Substitutions in a minibinder against the KBTBD12 BTB domain

Target, the BTB domain of human Kelch repeat and BTB domain-containing protein 12: IDVVLTAEGEKFPCHRLVLAAFSPYFKAMFTCGLLECNQREVILYDITAESVSVLLNYMYNAALEINN

Starting binder, 93 residues: SRREIRERLRRILSRVRGLEASIADVFLELIERIDREAAEKFVRALERGDYEEGIEELERYHERYEREDPRQAQLLALLALLARPVLARAAAQ

Predicted starting complex, target first:
Amino acid sequence: IDVVLTAEGEKFPCHRLVLAAFSPYFKAMFTCGLLECNQREVILYDITAESVSVLLNYMYNAALEINN
Amino acid sequence: SRREIRERLRRILSRVRGLEASIADVFLELIERIDREAAEKFVRALERGDYEEGIEELERYHERYEREDPRQAQLLALLALLARPVLARAAAQ
């Protein structure tokens, strides 16, 4: 666990490599150090915590299937 | 209208085999919250079967908003993130 996504105050511990693999946006974010204090928190706006949970589960399951 | 765009996207997503309803719901939430013009262009491209063009439209609007509206840019990036693997599945059917 090296990054935490926050939506509606709910925290979702994640891995930068997984996010970067699926998103040029996250890849660019992690390479330029724009996170506050180069820290492990990214705040997601205007999206429900439920939707973030669903999206993350999708990405992690897709990552597992690729490696299988 | 946003309702029309959302219903058009719902129909497109219903044709993707094995797509979980919860994933479709995330698409629909995001489509209602991004710039309406971006949403229209994305859905229109998908209706033509131009899945890569649709993703490119999201990326163009992401770049446009990066400085002016970072929250909008974030939503566009999240939609593109979700769309790539899902639409690749659709193209493979």

The site combined a hydrophobic helical surface (target F22, Y25, F26, V54, L55, Y58, M59) with a strand and loop, I43 to T48, that offered backbone hydrogen bonds. The binder covered it mainly with helices 2 and 5. All structures and binding outcomes here were computed, not measured. Each mutant was made from and compared with the best binder so far, called the reference.

With S22Q/V26R/Q74Y/R89M introduced, binding was predicted to weaken. Binder Q74 had hydrogen bonded to the backbone of target I43 and Y45, and binder V26 had rested against target S51 and V54. Larger side chains may have fitted poorly there, but the mutant could not be placed reliably.

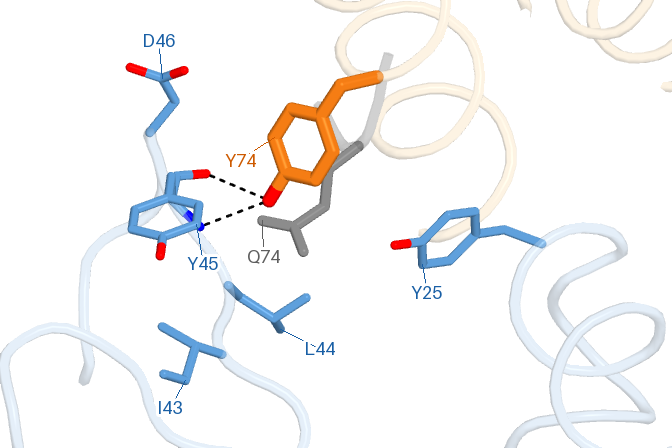
Binder Q74Y near target Y25, I43 and Y45, with the old side chain gray, the new one orange and target residues blue. Each close-up shows one of several predicted models, with close polar atoms joined by dashes; the text follows the consensus of the predictions, so the two can differ.

With I23L/R71F/Q74V/V86W, the modelled hold on the target loosened greatly. Valine could not supply the side-chain hydrogen bonds of binder Q74, and tryptophan may have crowded target Y58, which binder I23 and V86 had touched. Without a trustworthy structure, these remained guesses.

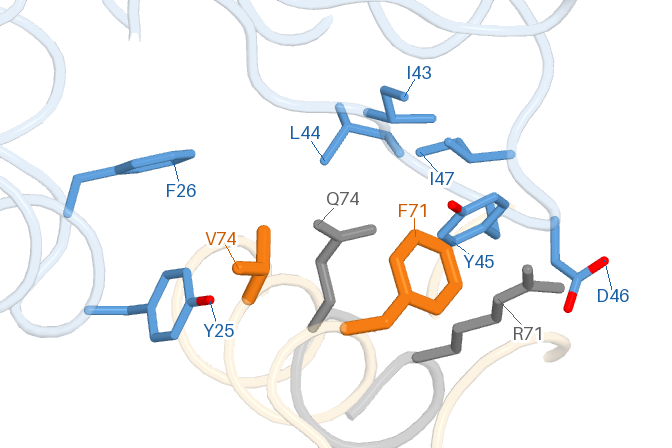
Binder Q74V and R71F near target Y25, I43, L44 and Y45.

L81M sent predicted binding up, and this mutant became the reference. Methionine met the same target residues as leucine (F22, S23, F26, L55 and M59), while binder R89 gained a hydrogen bond to target Y58. The flexible, unbranched side chain perhaps settled more comfortably into this hydrophobic pocket.

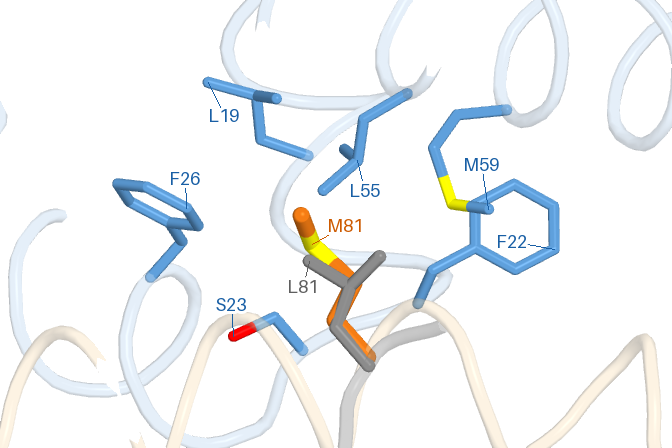
Binder L81M among target F22, S23, F26, L55 and M59.

The expected effect of R33I/A77L/M81H was much weaker binding, and no dependable pose emerged. The mutant removed the arginine that had bonded to the backbone of target D46 and put polar histidine at the pocket position. Either could have hurt.

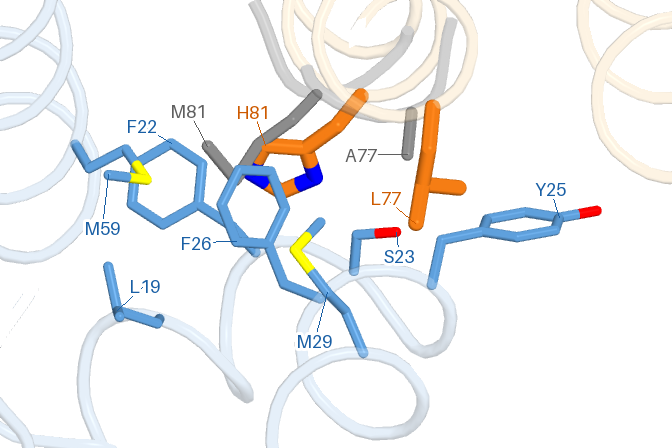
Binder M81H and A77L near target F22, Y25, F26 and M59.

The binder was next modified through L78S, and its computed affinity fell steeply. The leucine had lain against target F26 and I47, whereas the serine mutant had no clear placement. A small polar group probably could not replace that hydrophobic packing.

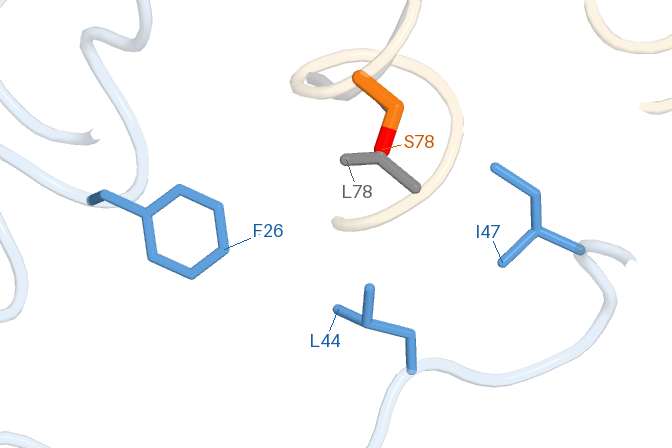
Binder L78S near target F26, L44 and I47.

When E29Y was introduced, predicted binding stayed about the same, and the reference was kept. Glutamate had hydrogen bonded to target T48 and S51. Tyrosine instead bonded to the backbone of target D46 and leaned on I47 and T48, apparently an even trade.

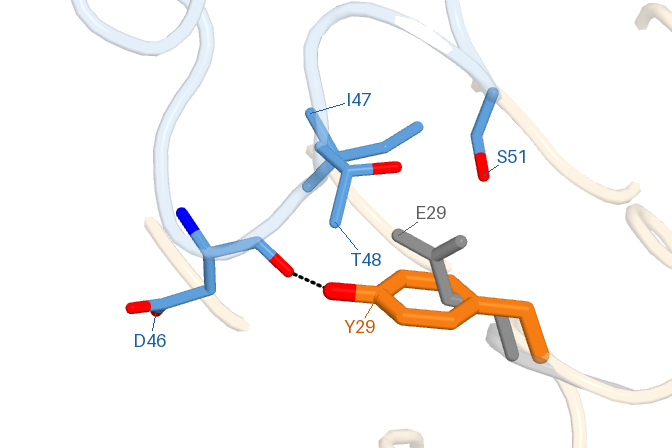
Binder E29Y beside target D46, I47, T48 and S51.

With R84Y, the predicted hold loosened. Arginine had touched target P24, while tyrosine turned to target F22. Binder Q74, L78 and L82 lost their packing against target Y25, F26 and Y58, respectively. Although binder L78 picked up target L55, the ring seemed to disturb the seating of helix 5.

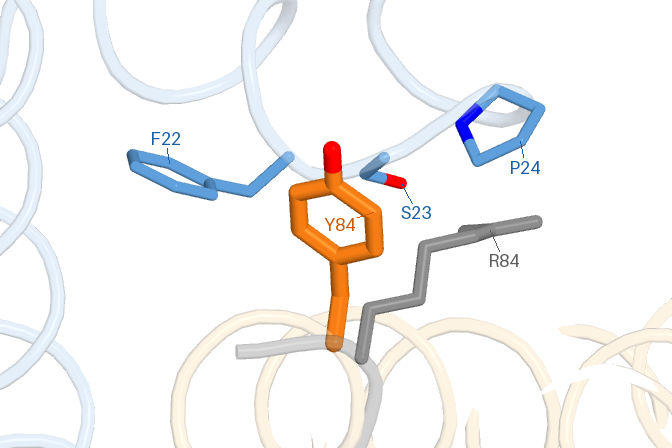
Binder R84Y beside target F22, S23 and P24.

Q74R took modelled binding down. Arginine kept the backbone hydrogen bond to target I43 and added one to Y25, but lost the bond to the Y45 backbone. Binder L78 also left target I47, and binder M81 left target M59. The shorter glutamine, able both to donate and to accept hydrogen bonds, probably matched this backbone better.

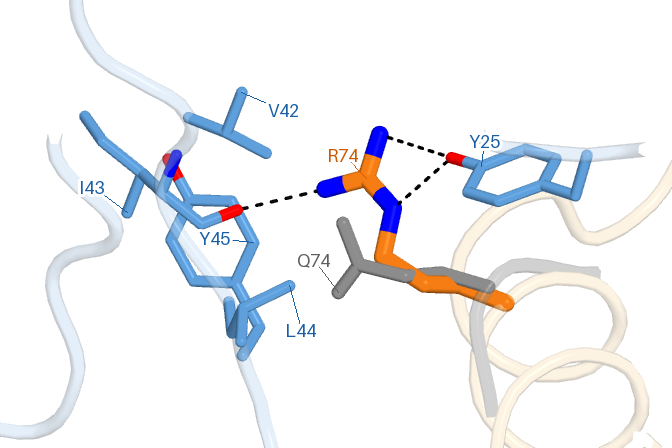
Binder Q74R near target Y25, I43, L44 and Y45.

The computed effect of I23W/E29Y/A77M was far weaker binding, with no reliable arrangement of the complex. Since E29Y alone had been tolerated, suspicion fell on the added bulk at binder 23, facing target V54 and Y58, or at binder 77, facing target Y25.

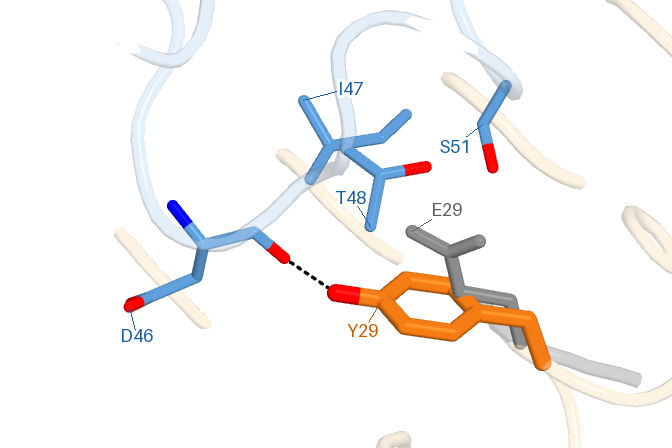
Binder E29Y with target D46, I47, T48 and S51.

After I23V, predicted affinity rose slightly, making this mutant the reference. Valine kept contact with target Y58 but gave up V54, and binder Q74 gained a hydrogen bond to target Y25. Trimming the side chain may have eased a tight fit.

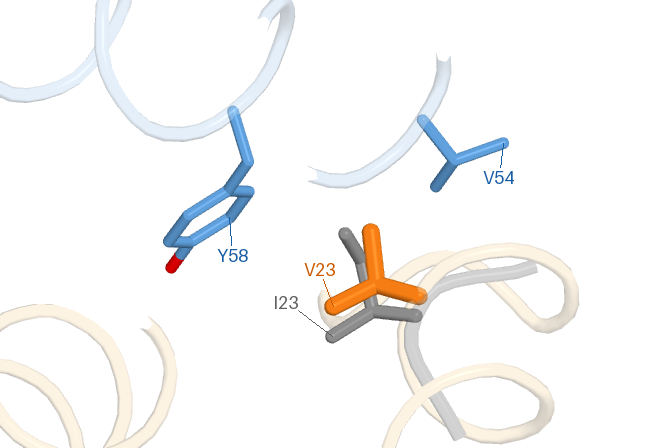
Binder I23V beside target V54 and Y58.

With S22R/I31S/R89A introduced, binding was predicted to stay about level, so the reference stood. Binder R22 still touched target V54 and added a salt bridge to E50, while binder 31 made no lasting target contact. The hydrogen bonds from binder R89 to target Y58 and from binder E29 to target T48 disappeared, plausibly cancelling the gain.

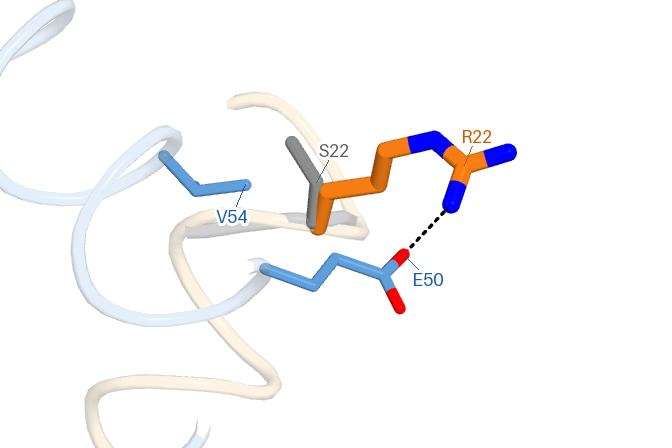
Binder S22R beside target E50 and V54.

With S22M/A77W/L78E/R84L, the computed hold loosened sharply, and the pose became uncertain. A charge where binder L78 had met target F26 and I47 was a plausible cause, as was tryptophan crowding target Y25, but neither was isolated.

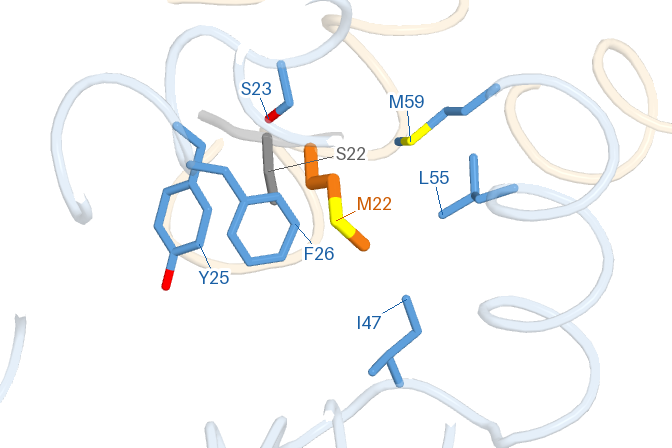
Binder S22M, with the old binder overlaid on the new pose, and target Y25, F26, I47 and L55.

L30M/M81L/R89L brought predicted binding far down. Binder 30 and 81 kept their target partners, but L89 only grazed target Y58, and hydrogen bonds from binder E29 to target T48 and from binder Q74 to target Y25 were lost. Undoing L81M may have contributed, though the contacts did not explain so large a drop.

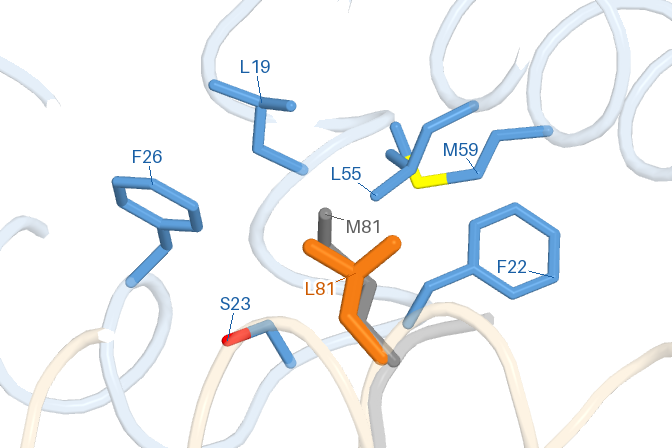
Binder M81L among target F22, S23, F26, L55 and M59.

The predicted effect of E7R/E68R/P85A/R89M was much stronger binding, and all four substitutions entered the reference. Binder M89 exchanged a hydrogen bond to target Y58 for packing against Y58, A62 and E65. Binder A85 retained target F22 and Y58 while losing M59 and A62, and binder A88 reached target I66. Neither new arginine had a steady target contact. Removing proline may have regularized helix 5 and positioned the methionine, but R89M had also appeared in a losing mutant, so the credit belonged to the set.

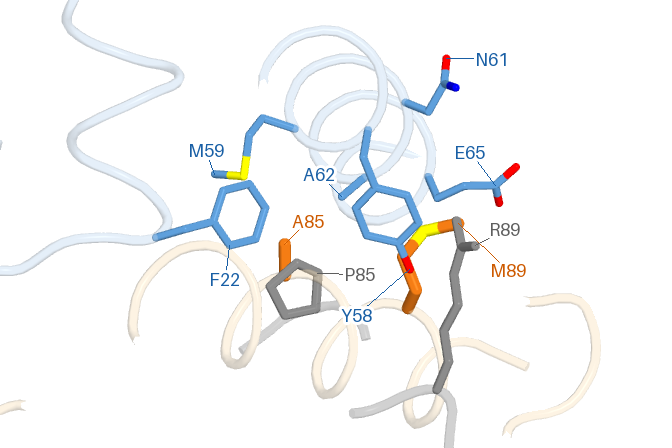
Binder P85A and R89M near target F22, Y58, A62 and E65.

Modified through V26L/L78F/A88W, the binder lost much of its computed affinity. Binder L26 and F78 reached target L55, and binder W88 reached target F22. However, F78 no longer touched target F26, and binder E29 and Q74 lost their bonds to the backbone of target T48 and Y45. Despite new bonds from binder P70 and R71 to target Y45, the extra bulk seemed to shift the interface unfavorably.

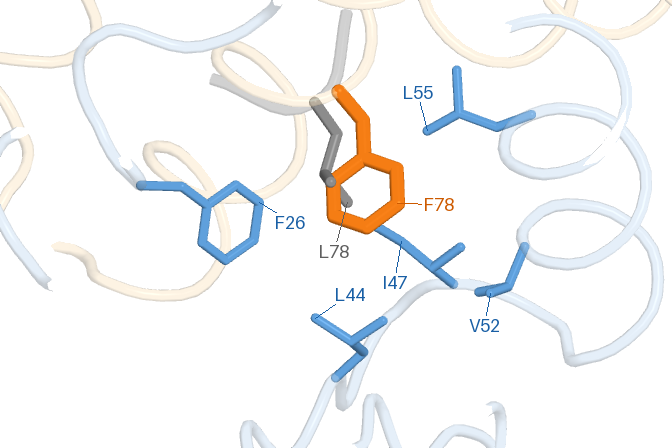
Binder L78F near target F26, L44, I47 and L55.

Once V23K/E29Q/A77F was introduced, modelled binding weakened severely, leaving no convincing pose. Lysine put a charge where valine had met target Y58, phenylalanine added bulk facing target Y25, and glutamine altered the partner of target T48 and S51. Their effects could not be separated.

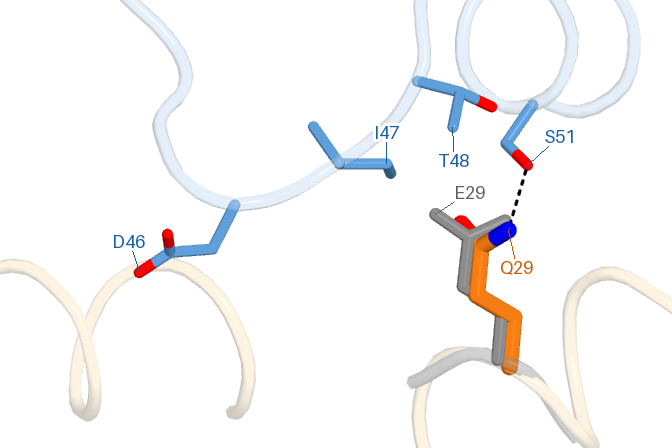
Binder E29Q beside target D46, I47, T48 and S51.

With E20P/Y61H/H62V, the predicted hold tightened, and the mutant became the reference. Binder P20, in a loop, met target Y58, where glutamate had made no steady contact. Binder V62 stayed against target Y25, and binder 61 remained off the interface. Binder L82 moved from target Y58 to L55, and binder A92 reached target E65. Proline against the tyrosine ring may have helped, though it was never tested alone.

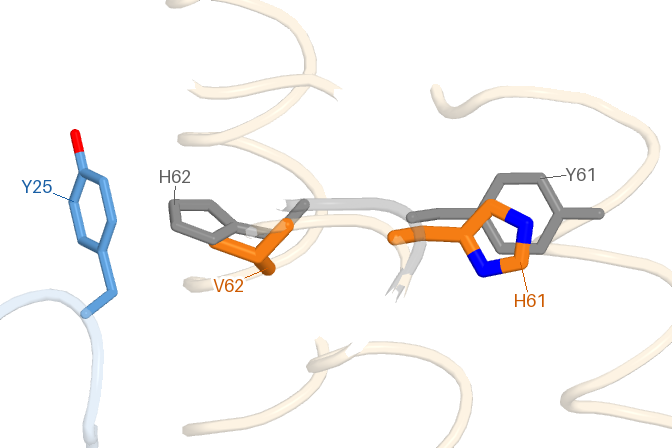
Binder H62V and Y61H with target Y25.

That last mutant was the best overall and was predicted to bind far better than the start. It carried E7R/E20P/I23V/Y61H/H62V/E68R/L81M/P85A/R89M, giving this sequence: SRREIRRRLRRILSRVRGLPASVADVFLELIERIDREAAEKFVRALERGDYEEGIEELERHVERYERRDPRQAQLLALLAMLARAVLAMAAAQ

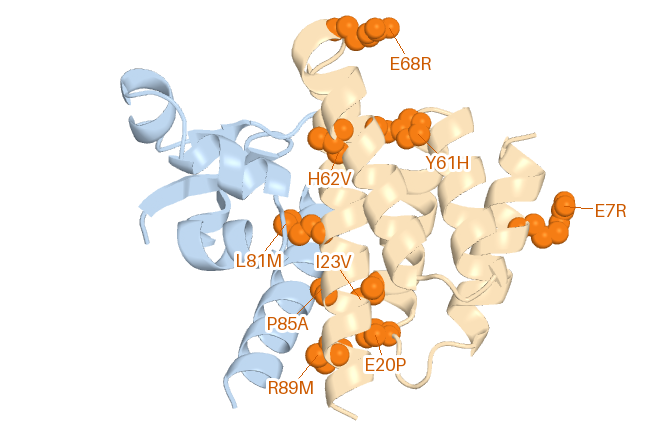
The final complex, with the target pale blue, the binder pale orange and side chains that differ from the start as orange spheres.

For this target, the predictions favored moderately sized hydrophobic side chains bordered by backbone hydrogen bonds. Binder L78 covered target F26 and I47, and methionine at binder 81 beat leucine in the pocket around target F22, F26 and M59. Around target Y58, valine was slightly preferred at binder 23, while binder P20, A85 and M89 were supported only as parts of combinations. At the polar edge, glutamine at binder 74 suited the backbone of target I43 and Y45, and binder 29 accepted either glutamate or tyrosine. The predictions disfavored serine at binder 78, arginine at 74 and tyrosine at 84. Every mutant that enlarged binder A77 or replaced L78 also fared much worse, although only L78S was tested alone.